Student: The target is a DUF1850 domain-containing protein: MRLPLLVAAVMLTAGLVGPSDALTVSDEQGRVRWQVPVAEGTSVVLQYTNSIYLAPTWERFVVRAGRLHLVDVNSTREAVLEYHRLAPPYRVEEGRLVAPVSGVVLDGYVLRIGPLGSPTLQVGSRTLPLYTAGVGAALRIAIRRAPRLAAWLHR

The starting minibinder is: MSEDEKIEVASFIEDSEGHIFILVEKFKNGNFLIFVGLDGEEKELEIEKEDLGKEYEIEVEGKKFSAKISNFKDVEKLASEIFDSLWEELLEEE

Here is the predicted structure of the unmutated complex.
Amino acid sequence: MRLPLLVAAVMLTAGLVGPSDALTVSDEQGRVRWQVPVAEGTSVVLQYTNSIYLAPTWERFVVRAGRLHLVDVNSTREAVLEYHRLAPPYRVEEGRLVAPVSGVVLDGYVLRIGPLGSPTLQVGSRTLPLYTAGVGAALRIAIRRAPRLAAWLHR
Amino acid sequence: MSEDEKIEVASFIEDSEGHIFILVEKFKNGNFLIFVGLDGEEKELEIEKEDLGKEYEIEVEGKKFSAKISNFKDVEKLASEIFDSLWEELLEEE
Repeated sequence: MRLPLLVAAVMLTAGLVGPSDALTVSDEQGRVRWQVPVAEGTSVVLQYTNSIYLAPTWERFVVRAGRLHLVDVNSTREAVLEYHRLAPPYRVEEGRLVAPVSGVVLDGYVLRIGPLGSPTLQVGSRTLPLYTAGVGAALRIAIRRAPRLAAWLHR
Repeated sequence: MSEDEKIEVASFIEDSEGHIFILVEKFKNGNFLIFVGLDGEEKELEIEKEDLGKEYEIEVEGKKFSAKISNFKDVEKLASEIFDSLWEELLEEE
């Protein structure tokens, strides 16, 4: 097999079977601690206990166009929502107050792990136990976009 | 809201206890905003696009933080510095 043909075949095969977009959770050294395949419309939910108001909090995101969009914040306490600069009216869902959010596309999201919040990240059907990173850990949550075949072909 | 005042992108830093929330926003008009929430108290700094490249100072909890701000990453770095300082103080109080 000649080298030019092998490289071309590998490039074409990789482009057709290449990795999907992924949600990554990285540490301060940039090492990926968790990686979950995601697609358009994948639900991402950060859940923790707010220790100021002693109330569960859900920050709900959706993957759109390869980016995280914050769609709402929920809690059992209105004070948590006001803390996030989210004014009424709130919707009620299963005993939670839900404050919808619009227009917030995230370029970066960093979570610092505290001793009491017990944060978890639900990515589609997967639940990531973020609290296992240890108290004081800084975790960056981001979408790593996969190369698109069309973009490669138009080079 | 005019097209210029719409948020183009944001970043946040927060802790899993809900003590500290820092939101950084880039508006389509080129302005930036840093919002600092600490135990329900608020502080914010708006950076006009006309003033980019200048030294900015914000005081939070009696501490002064400063940075030369030319782009959104500079604002994100300032936010990280503020967060780390506030977070370290919270841990020391225990």

Every structure and binding outcome here is computed rather than measured. What does the binder mutation S80E do?

Tutor: Predicted affinity rises, making this candidate the incumbent. On the binder's helix, serine has no stable partner, whereas the longer, negatively charged glutamate forms a salt bridge with target R140.

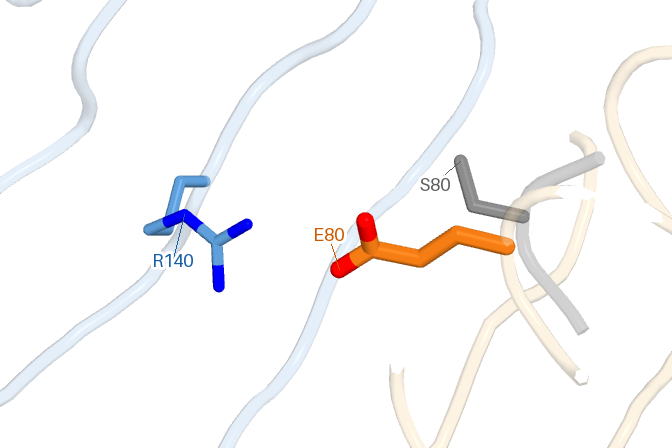
S80E beside target R140, with the old side chain gray, the new orange and target residues blue. The close-ups each come from a single predicted structure, whose polar contacts are dashed; the discussion ignores those that don't recur across predictions.

Student: What about E14Q, in the binder's first strand?

Tutor: Predicted affinity falls sharply. Glutamine removes a negative charge near target E59, keeps the backbone pairing and adds hydrogen bonds to target Y48 and E59. That looks favorable, so the contacts don't explain the loss.

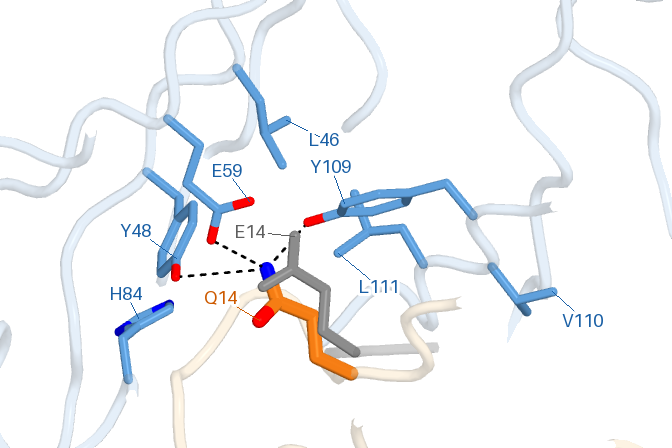
E14Q with target Y48, E59 and Y109.

Student: And F12N, E14L and D39W together?

Tutor: The predicted effect is strongly negative. In the first strand, N12 loses phenylalanine's contact with target L106 and its backbone bond to G108, while L14 cannot hydrogen-bond to target Y109. Loop residue W39 gains contact with target I52. No single mutation can be blamed.

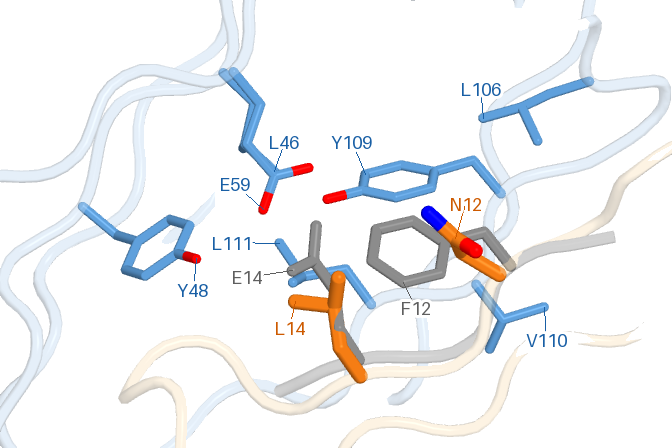
F12N and E14L with target L106 and Y109.

Student: Does F72Y matter?

Tutor: Predicted affinity is essentially unchanged, so the incumbent stays. This helix phenylalanine only grazes target D107, and tyrosine finds no lasting contact.

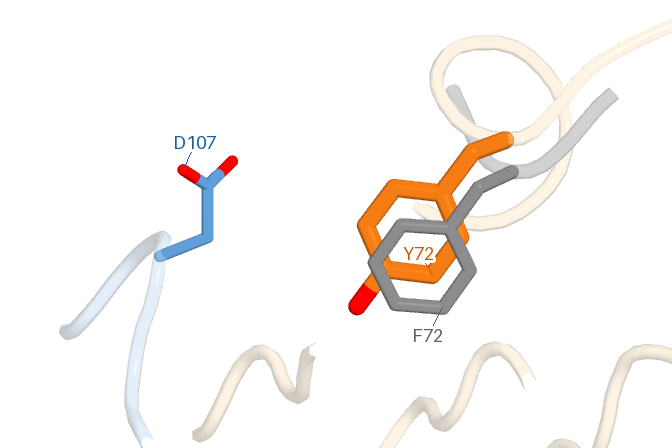
F72Y with target D107.

Student: How do I13Q, E14I and F35L fare?

Tutor: They are predicted to diminish binding greatly. In the incumbent, I13 rests against target V110 and E14 hydrogen-bonds to target Y109, while third-strand F35 has no consistent partner. The candidate cannot be placed reliably on the target, so its contacts are unknown.

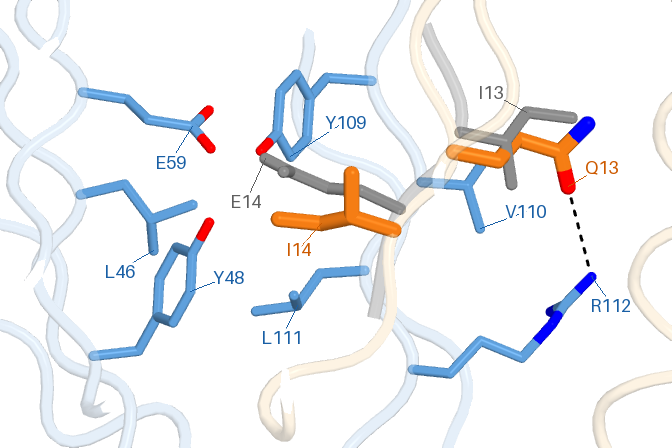
I13Q and E14I with target Y109 and V110.

Student: What happens with D39L?

Tutor: It is predicted to boost binding and is carried forward. This loop position keeps its backbone hydrogen bond to target Y83, and leucine now also lies against that tyrosine. A nonpolar side chain plausibly suits the aromatic ring better than a charged one.

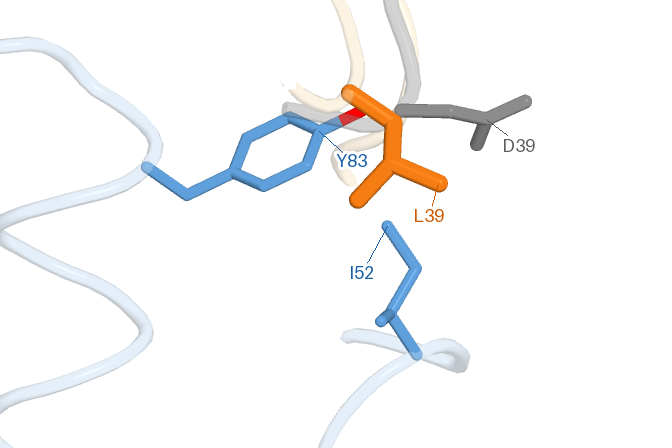
D39L with target I52 and Y83.

Student: What about S11E, E14A and E17W?

Tutor: Predicted affinity falls steeply. First-strand E11 gains a salt bridge to target R140, but A14 loses the hydrogen bond to target Y109. In the adjoining loop, W17 retains packing but lacks glutamate's side-chain bonds to target S51 and the backbone of L116 and G117. These polar losses may outweigh the gain.

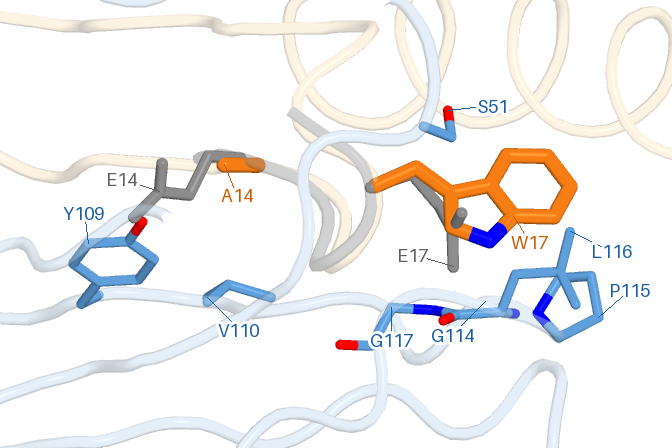
E14A and E17W with target S51, Y109, L116 and G117.

Student: And F21Q, G37N and E42I?

Tutor: The predicted effect is positive, and all three strand mutations join the incumbent. Q21 trades phenylalanine's packing against target H84 for a hydrogen bond. N37 bonds to the backbone of target Y83, where glycine has no stable contact. I42 still touches target R85, without the former salt bridge. The new hydrogen bonds may help, but the credit cannot be divided.

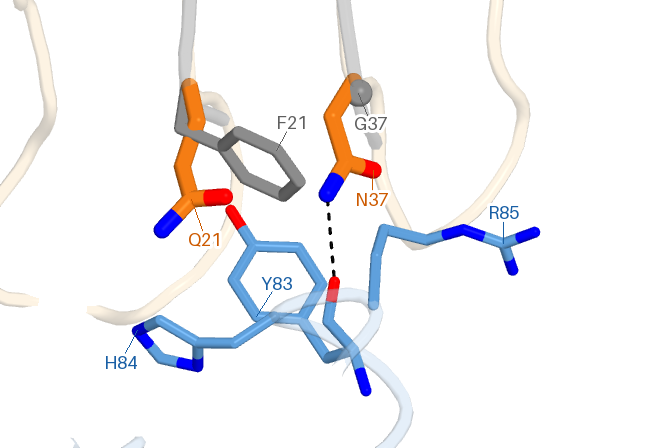
F21Q and G37N with target Y83, H84 and R85.

Student: What do F12V, S16T and G18Y do?

Tutor: Predicted affinity falls far below the incumbent's. There, F12 meets target L106 and Y109, loop residue S16 bonds to the backbone of target G114, and G18 skims target Y48 and Y83. Bulkier loop residues might crowd this space, but the candidate's placement is too uncertain to tell.

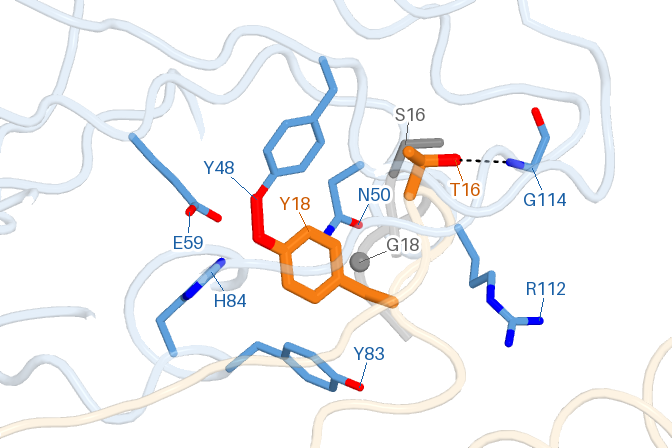
S16T and G18Y with target Y48, Y83 and G114.

Student: How about A10S, F12I and W87F?

Tutor: The predicted effect is neutral, and the incumbent stands. First-strand S10 still pairs with the target backbone, and hydrophobic I12 preserves phenylalanine's contacts, suggesting that a ring is dispensable there. On the helix, F87 stays against target R112 while exchanging G114 for G136.

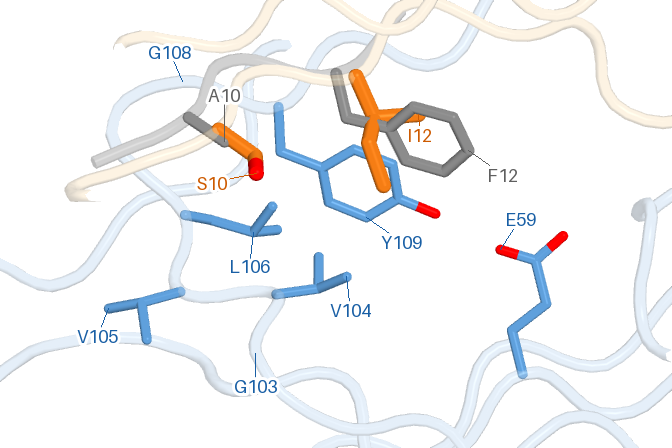
A10S and F12I with target V105, L106 and Y109.

Student: What if E14Q comes with Y56H and L91M?

Tutor: That candidate is predicted to diminish binding. Q14 again hydrogen-bonds to target E59 and Y109. Strand position 56 stays off the interface, and helix position 91 loses a faint touch on target P115. Binder A10 also loses its backbone bond to target G108, but the cause remains unclear.

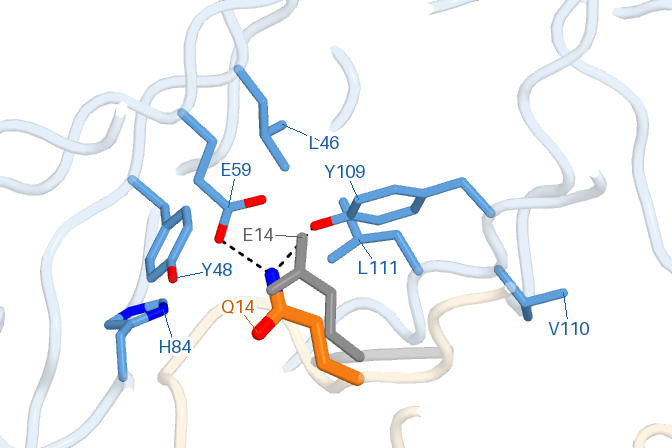
E14Q with target E59 and Y109.

Student: And E14D, Q21N and L39I?

Tutor: Predicted affinity falls a long way. D14 keeps glutamate's contacts, and I39, like leucine, meets target I52. The shorter N21 loses the hydrogen bond to target H84 and most contact with Y83. Reduced reach may matter, though these mutations aren't separated.

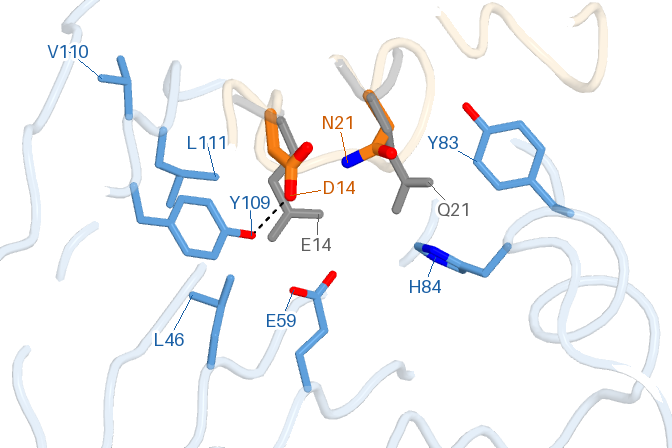
E14D and Q21N with target Y83, H84 and Y109.

Student: What comes of D15N, F83Y and D84Q?

Tutor: The predicted effect is heavily negative. First-strand N15 gains contact with target R112, and binder Y83 keeps it. However, neutral Q84 loses the helix's salt bridge to that arginine, and binder W87 no longer lies against it. A looser hold on target R112 is a plausible cause.

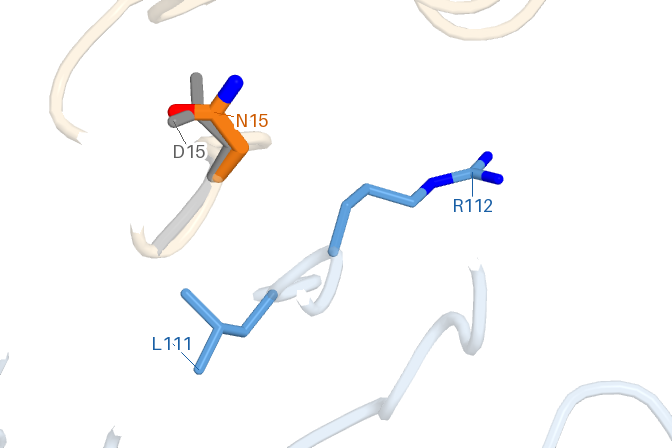
D15N with target L111 and R112.

Student: How do E8D, I13M and I42V compare?

Tutor: Predicted affinity holds roughly level, so none is kept. First-strand D8 makes a backbone hydrogen bond to target R67, M13 only brushes target V110 where isoleucine sits snugly, and V42 maintains contact with target R85.

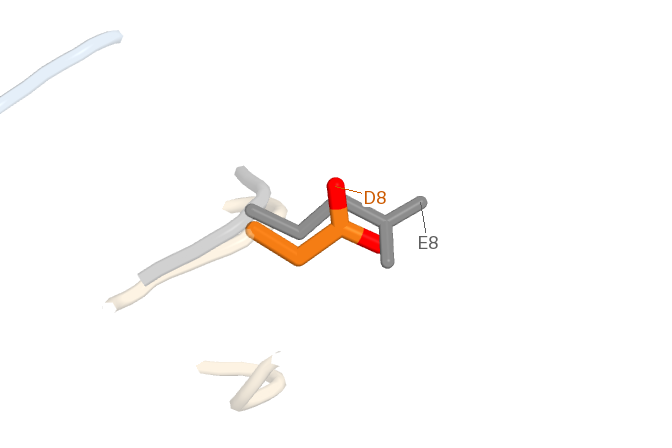
E8D, with no target residue near enough to draw.

Student: What about I13M, H19I and Q21R?

Tutor: Little changes in predicted binding, and the incumbent remains. M13 again loosens against target V110. Loop residue I19 still meets target I52 but loses histidine's bonds to S51 and Y83. R21 hydrogen-bonds to the backbone of target Y83 instead of to H84. Gains and losses may cancel.

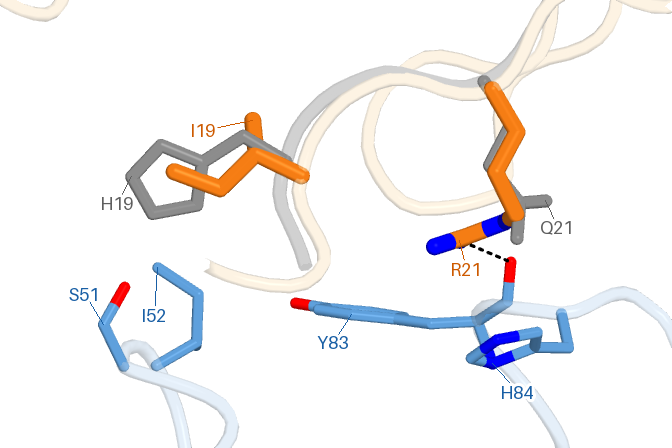
H19I and Q21R with target S51, I52, Y83 and H84.

Student: Which design is best overall?

Tutor: The one carrying S80E, D39L, F21Q, G37N and E42I, whose predicted affinity is far above the start's: MSEDEKIEVASFIEDSEGHIQILVEKFKNGNFLIFVNLLGEIKELEIEKEDLGKEYEIEVEGKKFSAKISNFKDVEKLAEEIFDSLWEELLEEE

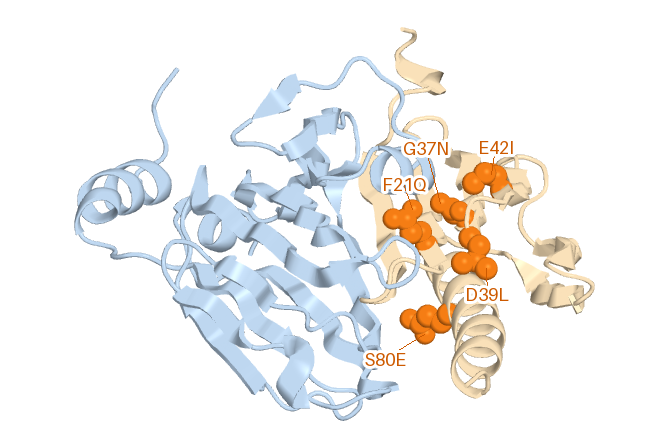
The final complex, with the target pale blue, the binder pale orange and mutated side chains as orange spheres.

Student: So what does this target want from a binder?

Tutor: The predictions favor a strand, around binder positions 10 to 14, paired with the target backbone from D107 to R112. It carries a sizeable hydrophobic residue at 12 and glutamate at 14, despite the nearby like charge. The following loop keeps S16 and E17 for hydrogen bonding, and glycine at 18.

Around target I52 and Y83 to R85, they favor leucine at binder position 39 and, as a set, amides at 21 and 37 with a branched nonpolar residue at 42. On the binder's helix, acidic E80 and D84 pair with target R140 and R112 respectively, while the binder's aromatic F83 and W87 also meet the latter.

Above all, the predictions argue against replacing binder E14, since every candidate that does so fares worse. More tentatively, because those mutations come in groups, avoid a polar residue at 12, extra bulk at 16 to 18, and losing the charge at 84.